The target was a GAF domain-containing protein from Silicimonas sp.

Target sequence: MQSNVDRRTGWISRGNSTSLCSVVRDHVGPVSINDLSSREDLTGAIERRRYGAVSYLGAPVFGPHGEVAGVLAAMTSVVHCWSRRERELVSDHAFLLSEQIMLGAALQTLKLLSRERTAFSTIN

Starting nanobody, numbered sequentially along the chain: DVQLQASGGGSVQAGGSLRLSCVASQNLSNPVGMGWYRQVPGSQRERVALIFGGLLFPAGSVEGRFTISRDNAKNSIYLQMNNLKPEDSAVYYCRAAEYGSYWGQGTQVTVSS

All structures and binding effects here are computed estimates that only experiments could confirm.

The first variant was S101→K, at a CDR3 serine that grazed the target's H27. With this mutation, predicted engagement was severely impaired, and the starting design remained the template. No reliable pose emerged; a long, positively charged side chain may fit poorly beside the histidine.

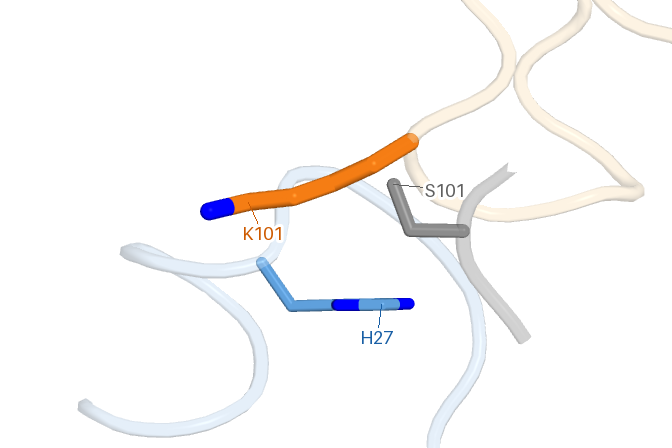
S101→K near the target's H27, with the old side chain gray, the new one orange and target residues blue. Each close-up shows one of several predicted models, with close polar atoms joined by dashes; the text follows the consensus of the predictions, so the two can differ.

G53→R replaced a CDR2 glycine that barely reached the target's F95. The variant was a better predicted binder and became the template. The arginine formed a salt bridge with the target's D92, hydrogen-bonded to S91 and packed on F95. Pairing its charge with the acid while covering the aromatic ring probably outweighed two losses: the binder's P31 left target F95, and its Y99 lost a hydrogen bond to the target's R87 backbone.

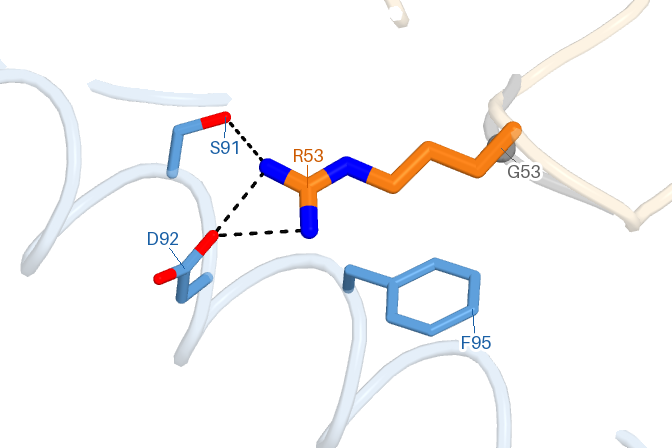
G53→R with the target's S91, D92 and F95.

Next came N30→R + E98→D + Y99→V. In the binder, N30 had no steady contact, E98 hydrogen-bonded through its backbone to target H27, and Y99 packed on target P30, V31, S32, L57 and R87. The computed verdict was a loss. R30 formed salt bridges with the target's E88 and D92, and D98 kept the backbone bond, but V99 only brushed the surface. The new charge pairs may not have repaid the lost packing.

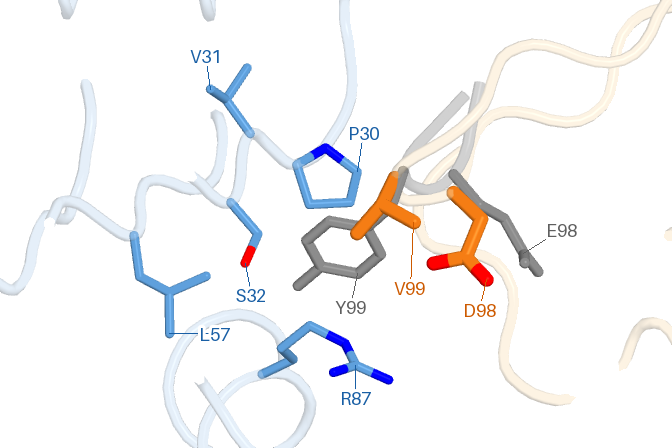
Y99→V and E98→D with the target's P30, V31, S32, L57 and R87.

R95→L + E98→L + G100→L altered three CDR3 residues around the target's H27: R95 hydrogen-bonded to its side chain and backbone, E98 made its backbone bond, and G100 lay in light contact. Modelled engagement was greatly weakened. No dependable pose was found. Leucine cannot replace arginine's side-chain hydrogen bonds, a plausible cause, though the mutations were not separated.

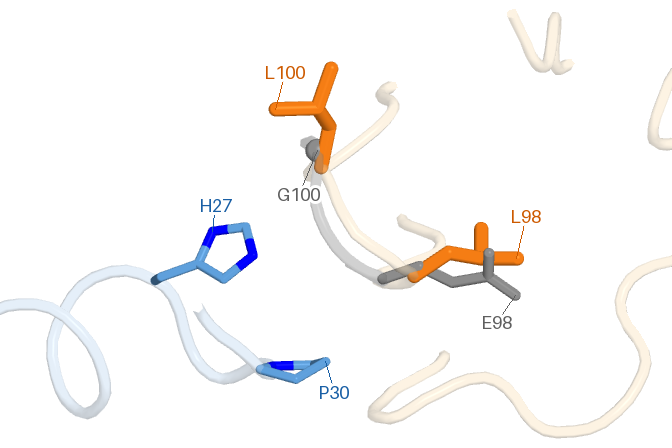
G100→L and E98→L, laid onto the template's pose, with the target's H27 and P30.

G33→V + L50→Y + Y99→R changed a CDR1 glycine grazing target V28, a CDR2 leucine packed on target F62, and the tyrosine covering the target's P30 to S32, L57 and R87. The variant was predicted to bind far worse than the template. It could not be placed with confidence. Crowding at target F62 or repulsion from target R87 might have contributed.

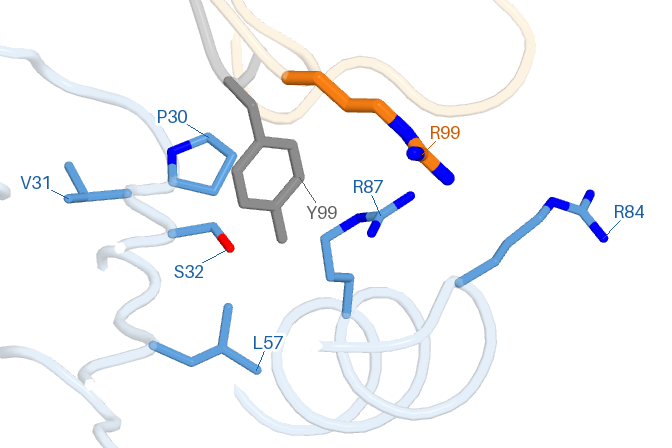
Y99→R, laid onto the template's pose, with the target's P30, V31, S32, L57, R84 and R87.

G33→T + E98→D + Y99→V revisited the glycine near target V28, the glutamate bonded to target H27 and the broadly packed tyrosine. The predicted verdict was a gain, and all three mutations entered the template. T33 packed on target F62, D98 kept its backbone bond, and V99 packed on target S32. The binder's L50 gained target V28, while its L55 lost target M102. The same CDR3 pair had fared worse alongside N30→R, suggesting that threonine helped fill a gap, that R30 had been harmful, or both.

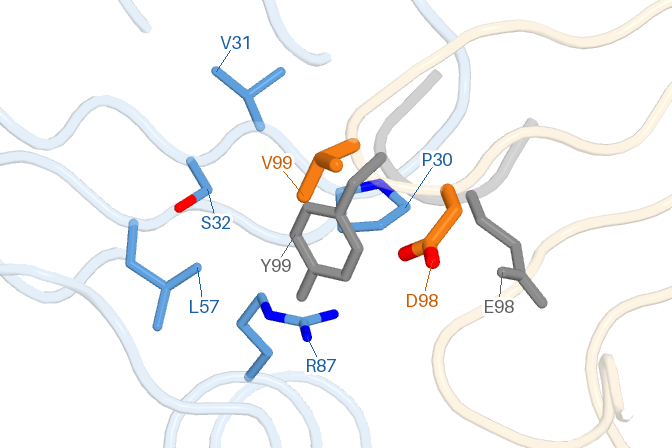
Y99→V and E98→D with the target's P30, V31, S32, L57 and R87.

A97→Y enlarged a CDR3 alanine lying lightly against the target's H27, V28, G29 and P30. Expected engagement dropped sharply. No reliable pose remained, probably because an aromatic ring had too little room against this stretch.

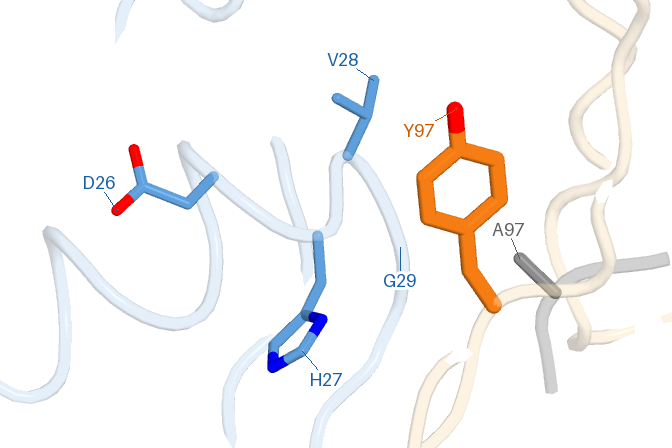
A97→Y with the target's D26, H27, V28 and G29.

P31→T replaced a CDR1 proline that by then packed on the target's P30. The variant was a far better predicted binder and became the template. T31 packed on the target's E88 and S91 instead. A small polar side chain may suit this polar helix face, and removing proline may have let the loop settle.

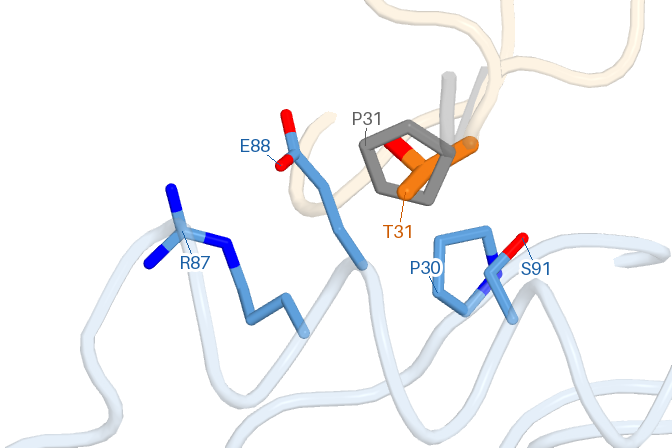
P31→T with the target's P30, R87, E88 and S91.

R53→L + G54→N + D98→G changed the arginine engaging target S91, D92 and F95, a glycine grazing target F95, and the aspartate whose backbone bonded to target H27. The computed verdict was a heavy loss. The model gave no trustworthy pose. Leucine could not keep the salt bridge, and the two glycine exchanges may also have disturbed the loops.

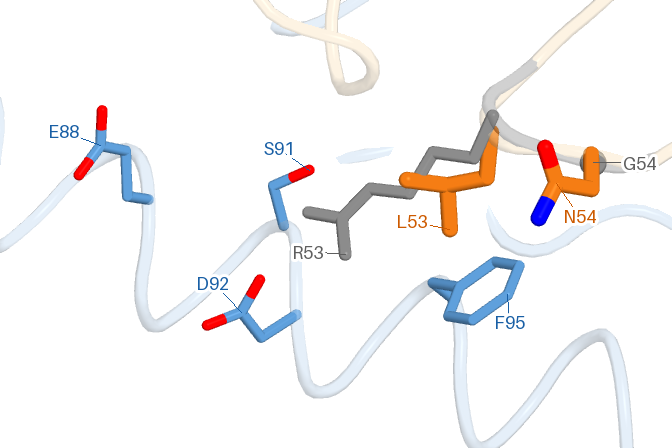
R53→L and G54→N, laid onto the template's pose, with the target's E88, S91, D92 and F95.

A97→E put an acid in place of the alanine skimming target H27 to P30. Predicted engagement was badly impaired. E97 packed on target H27, but the pose shifted. The binder's F52 picked up target V28, G29 and P30, while its T31 lost target S91, its L50 lost target F62, and its framework R47 lost a hydrogen bond to the target's G66 backbone. As with tyrosine, the larger side chain seemed not to fit.

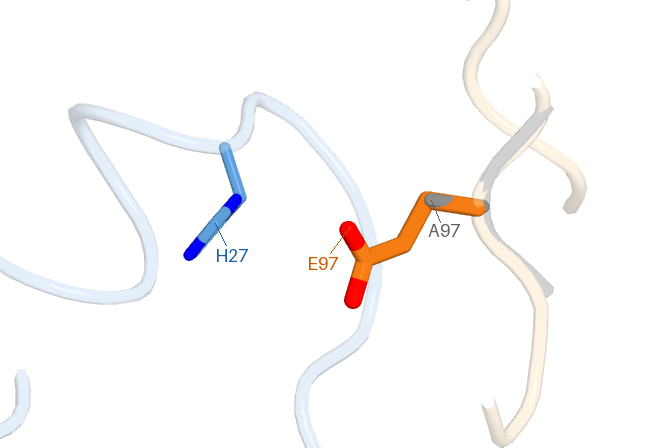
A97→E beside the target's H27, with the template laid onto the new pose.

T31→G + L55→S + D98→G trimmed the threonine on target E88 and S91, the CDR2 leucine on target F95 and S98, and the aspartate at target H27. This variant was a much worse modelled binder than the template. No credible pose was obtained. Lost packing along the target's helix and looser loops were both plausible causes.

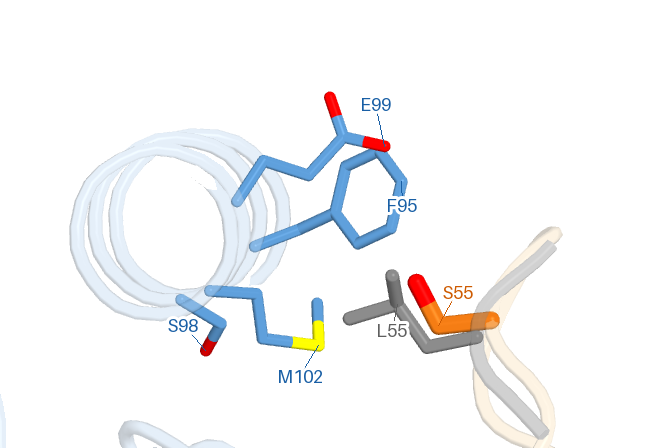
L55→S with the target's F95, S98, E99 and M102.

V32→F + G100→E + S101→A changed a CDR1 valine without steady contact and two CDR3 residues at the fringe of target H27. The predicted verdict was neutral, and the template stayed. F32 found no steady partner, and E100 and A101 still only brushed the histidine. These positions appeared peripheral, although lysine at 101 had not been tolerated.

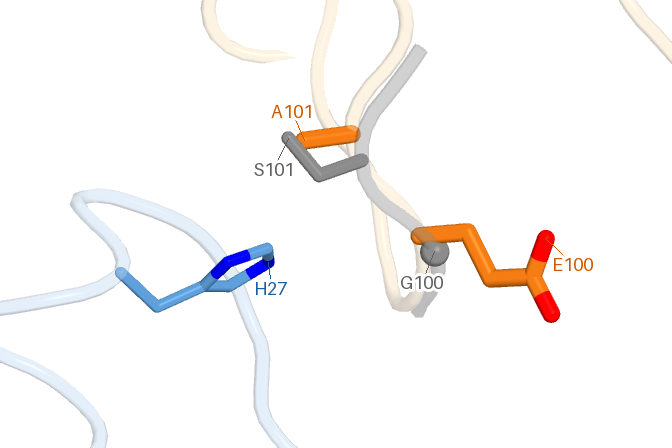
S101→A and G100→E with the target's H27.

T31→I + R53→K + F57→P replaced the threonine on target E88 and S91, the arginine paired with target D92, and a CDR2 phenylalanine spanning target F62, P64, H65, G66 and M102. Engagement was expected to weaken. K53 kept the salt bridge but lost the hydrogen bond to target S91, I31 had no steady contact, and P57 merely grazed target M102. The pose shifted, bringing the binder's V32 onto target P30 and its F52 onto target P60 and A94, which apparently did not compensate.

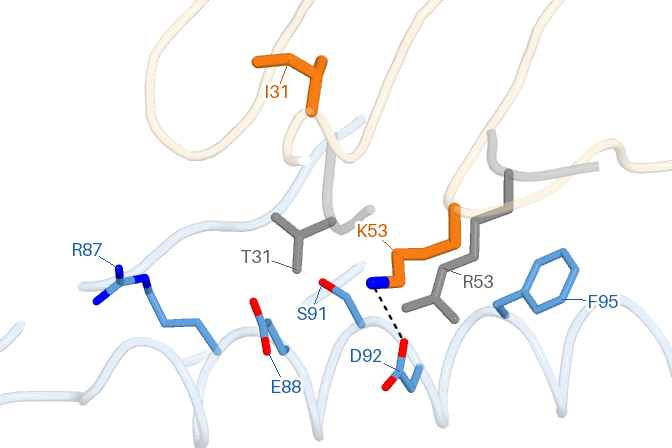
R53→K and T31→I with the target's R87, E88, S91, D92 and F95.

F52→Y added a hydroxyl to the CDR2 ring packed on the target's F62 and F95. The variant was a worse predicted binder than the template. Y52 kept both contacts and added hydrogen bonds to the side chain and backbone of target S91, so the contacts did not explain the result. Burying the hydroxyl may have cost more than those bonds returned.

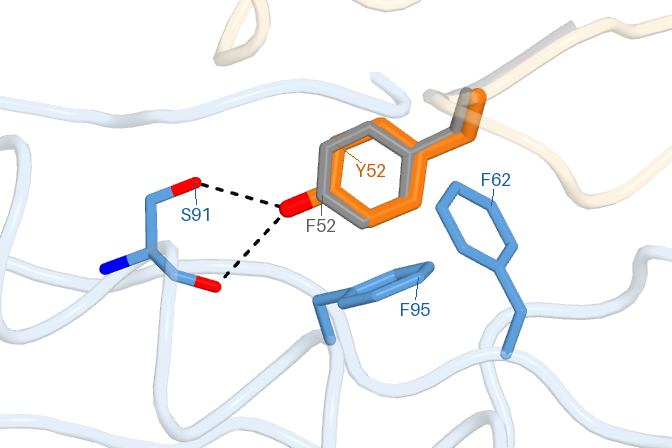
F52→Y with the target's F62, S91 and F95.

R53→Q + F57→A + D98→E altered the arginine at target S91, D92 and F95, the ring across the target's F62 loop region, and the aspartate at target H27. The computed verdict was a large loss. Q53 hydrogen-bonded to target D92 and packed on F95 but formed no salt bridge, A57 barely reached target G66, and E98 kept the backbone bond. Small contacts appeared elsewhere, while the binder's T33 lost a hydrogen bond to the target's V28 backbone. Losing the charge pair and the ring together was the likeliest explanation.

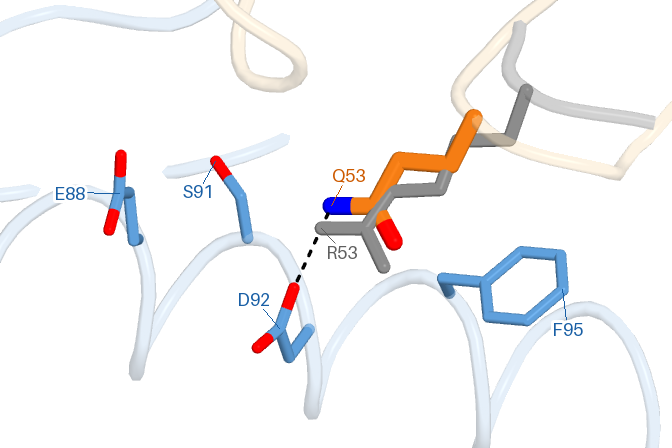
R53→Q with the target's E88, S91, D92 and F95.

T33→S removed a methyl group from the threonine, which in this template packed on target V28 and hydrogen-bonded to its backbone. Predicted engagement fell steeply. S33 kept the hydrogen bond but lost the packing, suggesting that the methyl mattered for filling the space or holding the side chain in position.

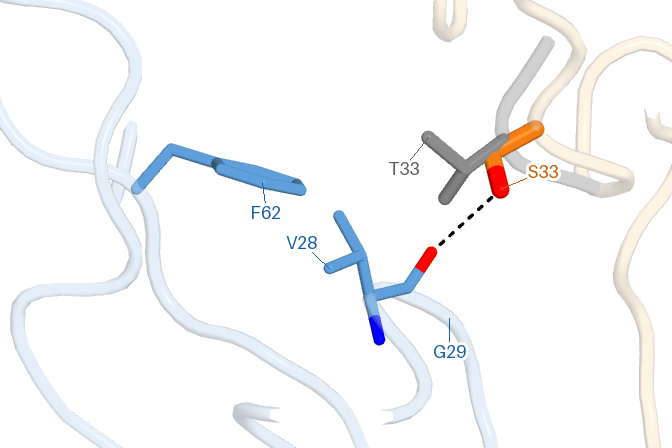
T33→S with the target's V28, G29 and F62.

The best design carried P31→T + G33→T + G53→R + E98→D + Y99→V. It had a confidently modelled interface and was predicted to bind far better than the start.

Final sequence: DVQLQASGGGSVQAGGSLRLSCVASQNLSNTVTMGWYRQVPGSQRERVALIFRGLLFPAGSVEGRFTISRDNAKNSIYLQMNNLKPEDSAVYYCRAADVGSYWGQGTQVTVSS

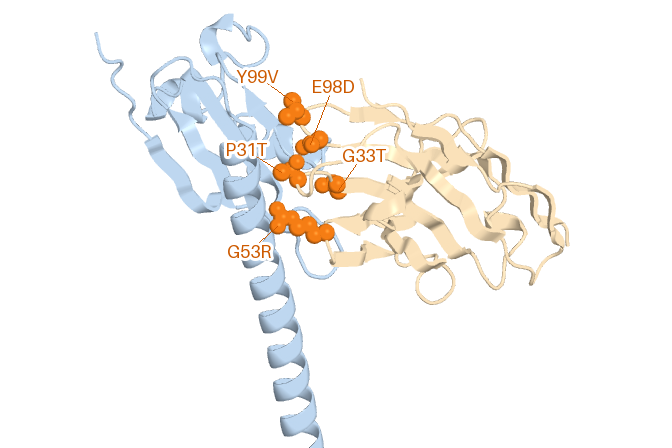
The final complex, with the target pale blue, the binder pale orange and the side chains that differ from the start as orange spheres.

For this target, the predictions favored threonine at binder position 31, against target E88 and S91, and at 33, where it both packed on and hydrogen-bonded to target V28. Arginine at binder position 53 suited the target's S91, D92 and F95. The binder's hydrophobic L50, F52, L55 and F57 covered the surface around target F62, F95 and M102. Its R47 bonded to the target's G66 backbone, and its R95 and the backbone of D98 held target H27, while valine at 99 sufficed in this combination.

The predictions argued against enlarging the binder's A97 and against lysine at 101, tyrosine at 52 or serine at 33. Variants that removed R53 or R95, or shrank L55 or F57, also fared worse, though always with other mutations present. Extra hydrogen bonds or salt bridges did not guarantee a predicted gain; close fit appeared to matter as well.